Interviewer: The target is methylated-DNA--protein-cysteine methyltransferase: MYYAIFESPIGPILLAGDEEGLKYVNFMKGKKKIEVPDSWVENEEFFREASRQLEAYFAGELKSFDVKLAPEGTEFQKSVWNALKEIPYGETRTYGEIAKNIGNPKASRAVGLANNRNPIAIIVPCHRVIGANGKLTGYASGLDIKEFLLKLEGSC

The starting nanobody is: QVQLQESGGGLVQAGGSLRLSCATSTHISSLIAVAWFRQAPGKEREFVAVLYIVTDSTDYANSVKNRFTISRDNAKNTVYLQMNSLKPEDTAVYYCAASTGPRNLKKPRGIDNWGQGTQVTVSS

The predicted pose of the binder on its target:
């Protein structure tokens, strides 16, 4: 497993993955903070393209990512995360809309749990999913980060 | 527009301590990040420390790691720099900077929200 620290305007972001693809984009804060194992090898060059895209995203210049992803999870989690990737920049969806999109319209609570367990923040845009009443809910890295990302994208 | 006012500078012996304060004109929670820079005579401004408000994380220049600590008091709208084990090479004017937009506060070229600065002089 390779890793690097991306320096963002809102703090350090851990990037981690291997030849299969990017596995983690982690805001290094709170209960979801990843402690980098000694077995992981720092390699900034491996993440050069992902870092360039993240830099452009924070500058407001990039609206869709083109990065090979290899998140680990259940088939249900992967179906949710794949549906999240289809939410356009600057738009939002409700948990119920995502549940419907994956063919499981009564699974909104389970979608919320899968959204919370998204290992690849920003690029898999879990921050673009909101409650049915338009309120910000259920973001793993904290609501301040969710609000910042939505403001950056012009959706709130 | 955020206004910043530094205080707490002065003369101190090597090995001593000082605490700098940066008062902000707005609530700290409305900022994205607050940073300290310093400028020694004849040198460019250099990064010292940053507090990222959105993520509540901190980072430091290698030259000050484990000696300096950045912190905040939301009730007082103030960010602090606690400076311990001071050395003559820490002598500089210290500046506070803040961001309300997506910019890198570790690089002075992109910063347009500066305080007036406070002098720190460390004698041997």
């Amino acid at each position: 497993m390779y890793y690097a620290i991306f320096e963002s305007p809102i703090g350090p972001i851990l990037l981690a993955g291997d030849e299969e693809g990017l596995k983690y984009v982690n805001f290094m804060k709170g209960k979801k903070k990843i402690e980098v194992p000694d077995s992981w090898v720092e390699n900034e060059e491996f993440f050069r393209e992902a870092s360039r895209q993240l830099e452009a995203y924070f500058a407001g210049e990039l609206k869709s990512f083109d990065v090979k992803l290899a998140p680990e999870g259940t088939e249900f989690q992967k179906s949710v995360w794949n549906a999240l990737k289809e939410i356009p920049y600057g738009e939002t969806r409700t948990y119920g809309e995502i549940a419907k999109n994956i063919g499981n319209p009564k699974a909104s609570r389970a979608v919320g749990l899968a959204n919370n367990r998204n290992p690849i923040a920003i690029i898999v845009p879990c921050h673009r999913v909101i409650g049915a009443n338009g309120k910000l809910t259920g973001y793993a890295s904290g609501l301040d980060i969710k609000e910042f990302l939505l403001k950056l994208e012009g959706s709130c | 527009q955020v206004q910043l006012q530094e205080s707490g500078g002065g003369l101190v012996q090597a090995g001593g301590s000082l605490r700098l304060s940066c008062a902000t004109s707005t609530h700290i929670s409305s900022l994205i990040a607050v940073a300290w820079f310093r400028q020694a005579p004849g040198k460019e401004r250099e990064f010292v420390a940053v507090l990222y408000i959105v993520t509540d994380s901190t980072d430091y220049a290698n030259s000050v790691k484990n000696r300096f600590t950045i912190s905040r008091d939301n009730a007082k709208n103030t960010v602090y720099l606690q400076m311990n084990s001071l050395k003559p090479e820490d002598t500089a004017v210290y500046y506070c900077a803040a961001s309300t937009g997506p910019r890198n506060l570790k690089k002075p070229r992109g910063i347009d929200n500066w305080g007036q600065g406070t002098q720190v002089t460390v004698s041997s």

Designer: All structures and binding effects here are computed estimates, not measurements.

Interviewer: Numbering sequentially along each chain, does the binder's I32->S + L105->S weaken or strengthen association?

Designer: It greatly weakens predicted association, leaving no reliable pose. I32 in CDR1 rests against target F148, while L105 in CDR3 has no steady partner. Serine probably covers that ring poorly, though neither edit is isolated.

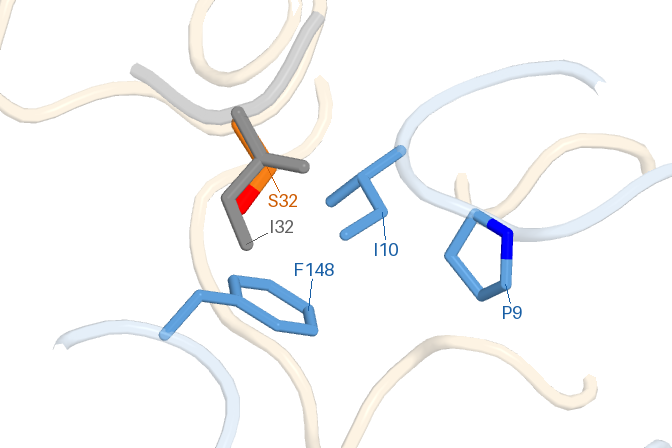
I32->S near target F148, with the old side chain gray, the new orange and target residues blue. In every panel, a dashed line is a polar contact in that particular model; a bond that most other predictions lack is treated as absent in the text.

Interviewer: Could A33->V + V54->A + R103->G cost the binder some grip?

Designer: Yes, the modelled grip loosens sharply, and placement becomes uncertain. V54 in CDR2 nestles among target I10, D144, I145 and F148, a space alanine may underfill. Binder A33 and R103 only graze target P9.

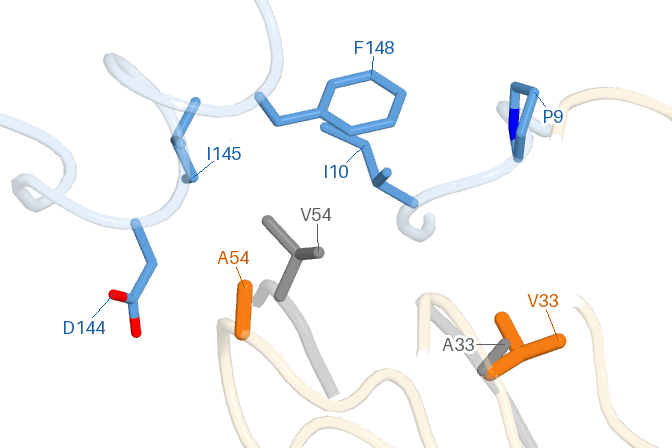
V54->A and A33->V on the parent pose, near target P9, I10 and F148.

Interviewer: Is complex formation favoured or disfavoured by I32->T + T55->N?

Designer: Strongly disfavoured in the prediction, with no settled arrangement. T55 in CDR2 hydrogen-bonds to the target's I10 backbone and touches its K29 and I145. Asparagine may not reproduce threonine's pairing of hydroxyl and methyl.

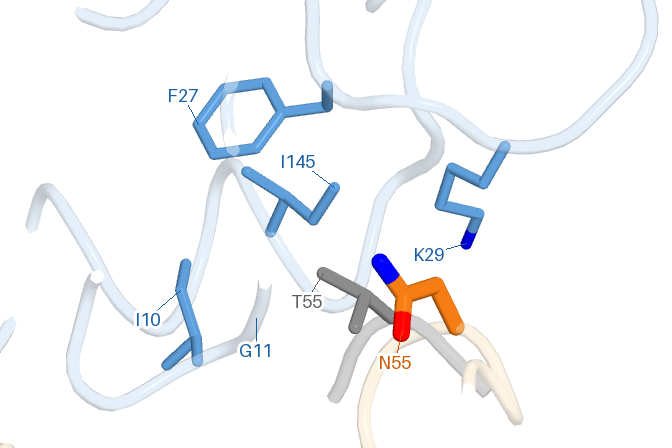
T55->N on the parent pose, near target I10, K29 and I145.

Interviewer: Does Y52->N + S57->N + P102->I enhance affinity over the parent sequence?

Designer: No, expected affinity is much diminished, and docking is unresolved. Y52 in CDR2 lies along the target's P9–P12 loop, which binder S57 skims and P102 meets from CDR3. Losing the broad ring plausibly contributes.

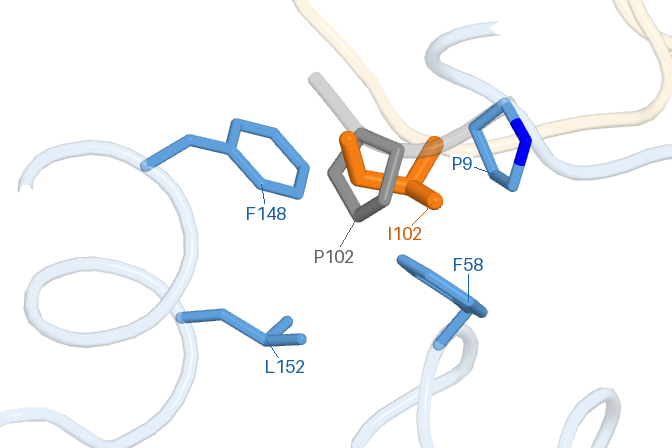
P102->I on the parent pose, near target P9 and F148.

Interviewer: Good or bad for binding: D59->Y + P102->I?

Designer: Very bad, as modelled, with no dependable pose. Removing binder D59's negative charge beside target E7 ought to ease repulsion, so I suspect tyrosine's bulk or isoleucine's fit against target P9.

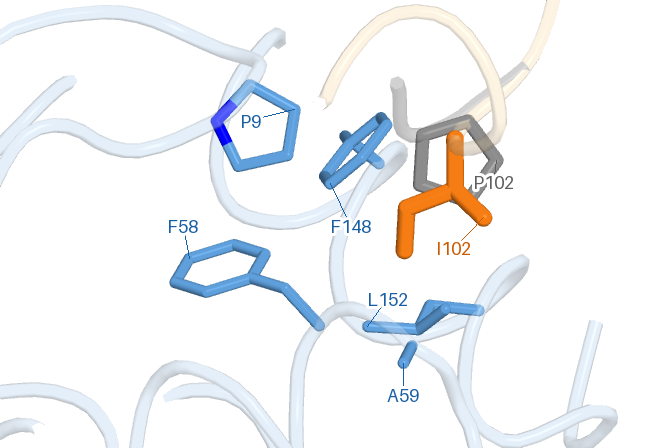
P102->I on the parent pose, near target P9, F58 and L152.

Interviewer: Does Y52->D + T55->S + S57->N weaken or strengthen association?

Designer: Predicted association weakens severely, and no clear complex emerges. Aspartate puts a charge where the ring covered the target loop, and serine keeps T55's hydroxyl but loses its methyl. Either could undermine packing.

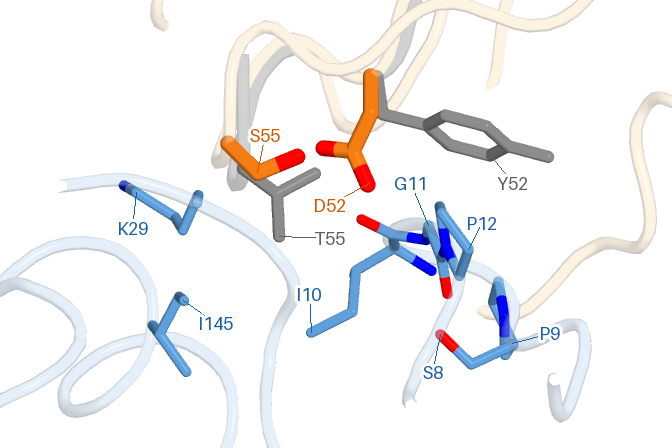
Y52->D and T55->S on the parent pose, near target P9, I10 and I145.

Interviewer: Could I32->T + Y52->F + N104->L cost some grip?

Designer: No, the computed grip tightens, and this candidate becomes the parent sequence. T32 still meets target F148, and F52 keeps the loop contacts without a hydroxyl. L104 brushes target E7, S8 and P9, where asparagine had no steady contact, and binder K106 gains packing against E7. No single edit can take the credit.

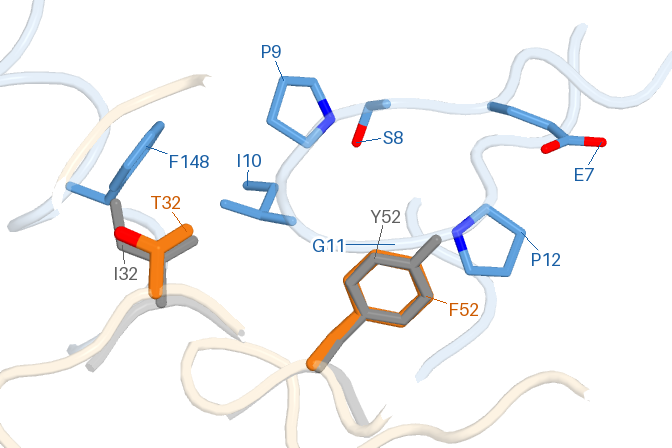
Y52->F and I32->T near target P9, I10, P12 and F148.

Interviewer: Is complex formation favoured or disfavoured by T32->K + F52->L + S57->P?

Designer: Heavily disfavoured in the model, which cannot place the binder reliably. Lysine brings charge toward target F148, leucine offers the target loop less flat surface, and proline may distort CDR2.

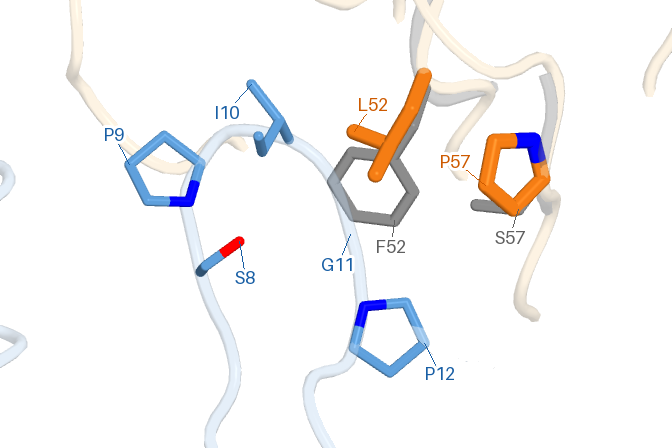
F52->L and S57->P on the parent pose, along target S8–P12.

Interviewer: Does F52->V + G101->F + R103->M enhance affinity?

Designer: No, predicted affinity falls steeply, without a trustworthy pose. Valine probably cannot span the target loop as F52 does. G101 sits just within reach of target F148, so an added ring might crowd it.

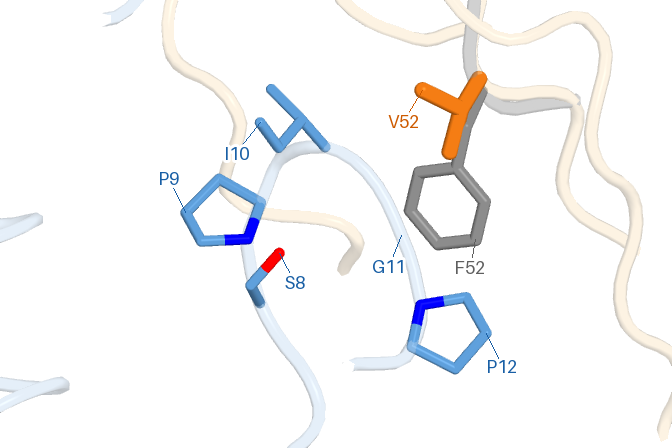
F52->V on the parent pose, along target S8–P12.

Interviewer: Good or bad for binding: T58->V + P102->A + L105->I?

Designer: Good, by prediction, and all three carry forward. A102 retains proline's contact with target P9, while binder positions 58 and 105 remain without steady partners. Binder T32 now reaches target I10 and binder L104 settles against P9, although K106 loses its added packing. Replacing proline may let CDR3 adjust.

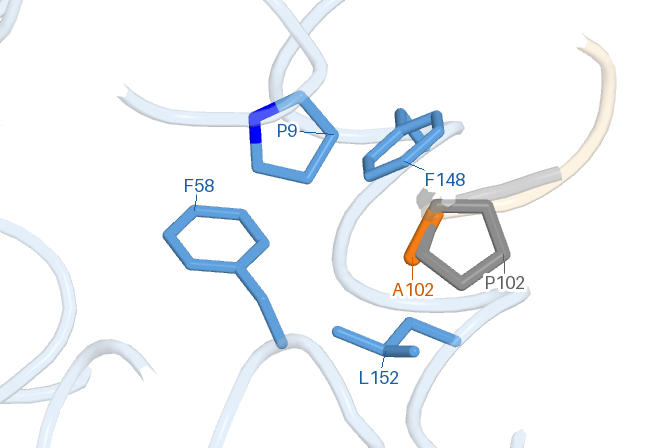
P102->A near target P9, F58, F148 and L152.

Interviewer: Does F52->I + V54->Y + T55->E weaken or strengthen association?

Designer: It weakens modelled association drastically, leaving the pose undetermined. The ring at 52 disappears, tyrosine may overfill valine's niche, and glutamate brings charge beside the target's nonpolar I10 and I145.

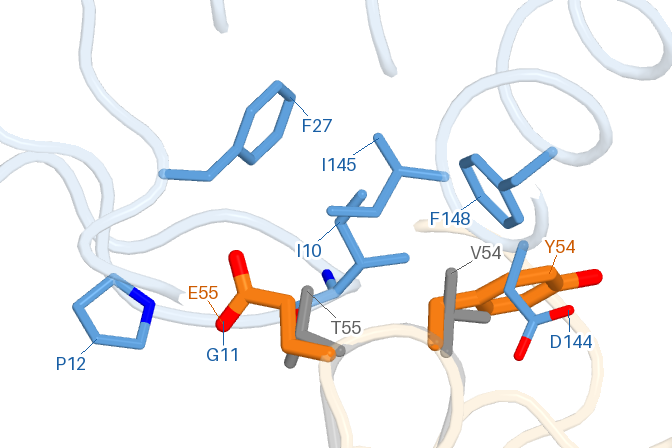
V54->Y and T55->E on the parent pose, near target I10, D144 and I145.

Interviewer: Could V54->T + G101->N + A102->G cost some grip?

Designer: Yes, the predicted grip loosens greatly. T54 keeps target I10, D144 and I145 but loses F148. N101 gives up glycine's faint contact, and G102 merely skims target P9. Threonine resembles valine in shape, so polarity may be part of the problem.

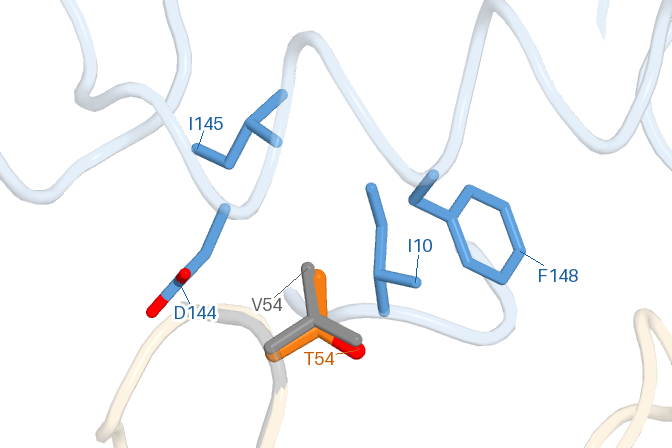
V54->T among target I10, D144, I145 and F148.

Interviewer: Is complex formation favoured or disfavoured by F52->L + T55->R + L104->F?

Designer: Strongly disfavoured, as computed, and the binder docks differently. L52 leaves the target's P9–P12 stretch for E7, R55 trades its hydrogen bonds for a salt bridge with that glutamate, and F104 moves to target A4, I5, F6, E44 and S51. These contacts apparently cannot replace the original fit.

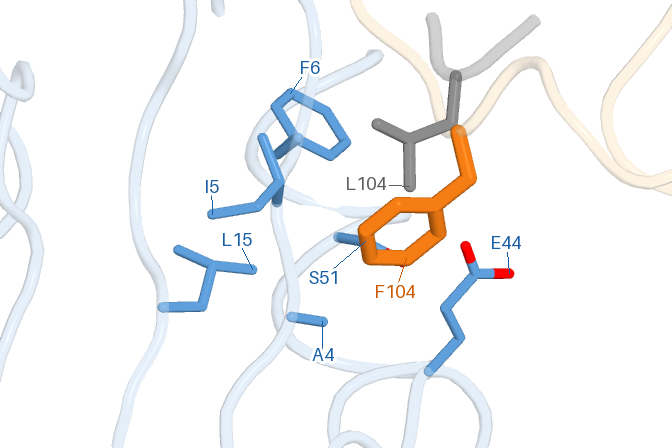
L104->F near target I5, F6 and E44, with the parent binder laid onto the new pose.

Interviewer: Does F52->Y + A102->P + L104->P enhance affinity over the parent sequence?

Designer: No, expected affinity is diminished. Y52 preserves the loop contacts, but P102 shifts from target P9 to L152, P104 only grazes P9, and binder T32 loses target I10. Thinner CDR3 coverage of P9 may explain it.

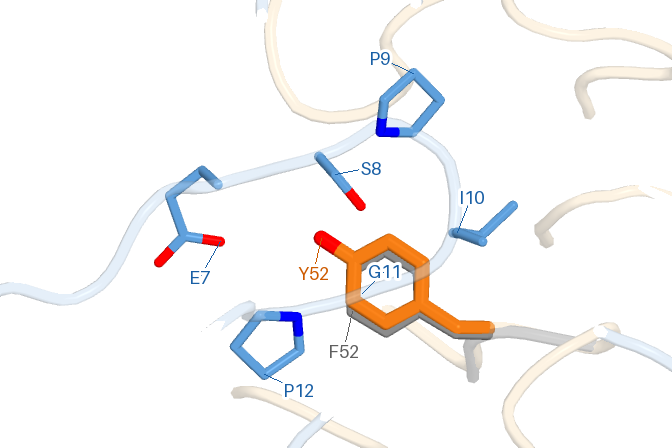
F52->Y along target E7–P12.

Interviewer: Good or bad for binding: F52->H + T55->N?

Designer: Very bad in the prediction, with no convincing placement. Histidine is aromatic but smaller and more polar than phenylalanine, and asparagine may disturb the hydrogen bond to target I10.

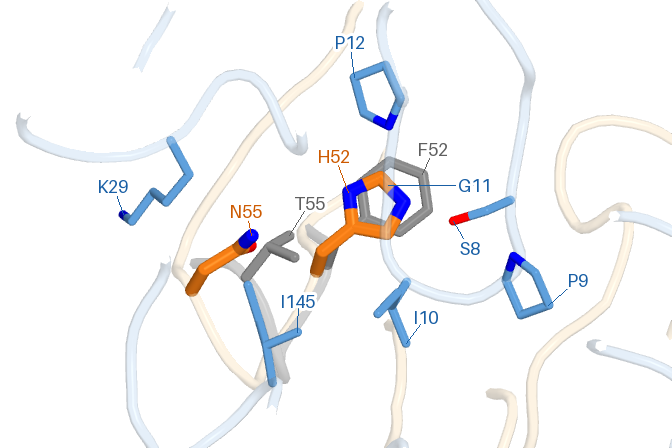
F52->H and T55->N on the parent pose, near target P9, I10 and K29.

Interviewer: Does D56->Y + S57->F + R103->I weaken or strengthen association?

Designer: Neither: predicted association is about the same, so the parent sequence stays. From formerly marginal CDR2 positions, Y56 hydrogen-bonds to target D144 and F57 meets target P12 and M28. I103 remains peripheral. Binder T55 gains a backbone hydrogen bond with target G30, and binder D59 no longer sits close to target E7. The contacts don't explain the lack of gain.

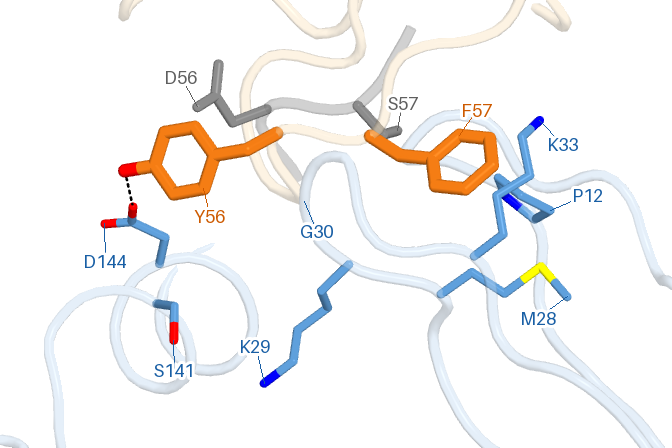
S57->F and D56->Y near target P12, M28 and D144.

Interviewer: Could S99->N + I111->V cost some grip?

Designer: No, the modelled grip tightens, and both edits are kept. Neither CDR3 position touches the target steadily, before or after. Binder T32 loses target I10, binder F52 loses target P12, and binder K106 loses its salt bridge with target E7. The contacts don't account for the improvement; an effect on loop shape is only a guess.

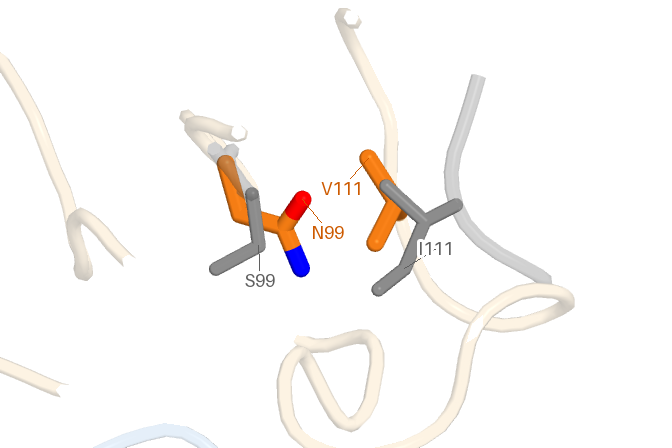
S99->N and I111->V, with no target residue close enough to draw.

Interviewer: Which candidate is best overall?

Designer: That one, with a confidently modelled interface and predicted binding far better than the start. It carries I32->T + Y52->F + T58->V + S99->N + P102->A + N104->L + L105->I + I111->V.

Its sequence is: QVQLQESGGGLVQAGGSLRLSCATSTHISSLTAVAWFRQAPGKEREFVAVLFIVTDSVDYANSVKNRFTISRDNAKNTVYLQMNSLKPEDTAVYYCAANTGARLIKKPRGVDNWGQGTQVTVSS

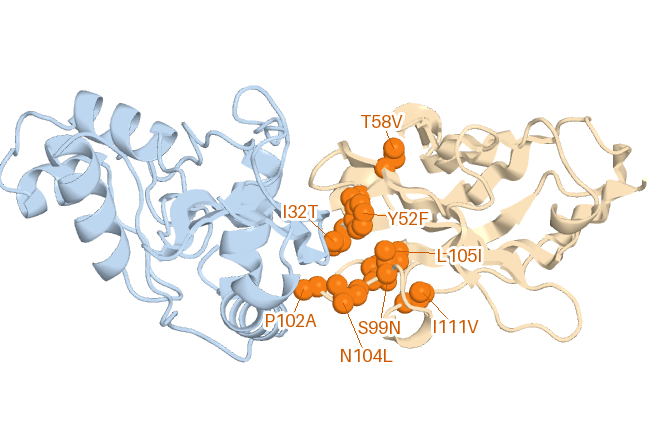
The final complex, with the target pale blue, the binder pale orange and side chains differing from the start as orange spheres.

Interviewer: What does this target want from a binder?

Designer: The predictions favour close, largely nonpolar packing over the target's P9–G11 loop and its helical I145 and F148. CDR2 carries most of it: a phenylalanine or tyrosine ring at 52, a compact valine at 54, and threonine at 55 to hydrogen-bond with the target's I10 backbone. In support, threonine or isoleucine at binder 32 covers target F148, while alanine at 102 and leucine at 104 meet target P9.

They disfavour candidates with smaller or nonaromatic residues at 52, altered size or polarity at 54, or replacements for T55, and extra contacts at the rim need not help. Because the edits always come in groups, each preference remains an inference.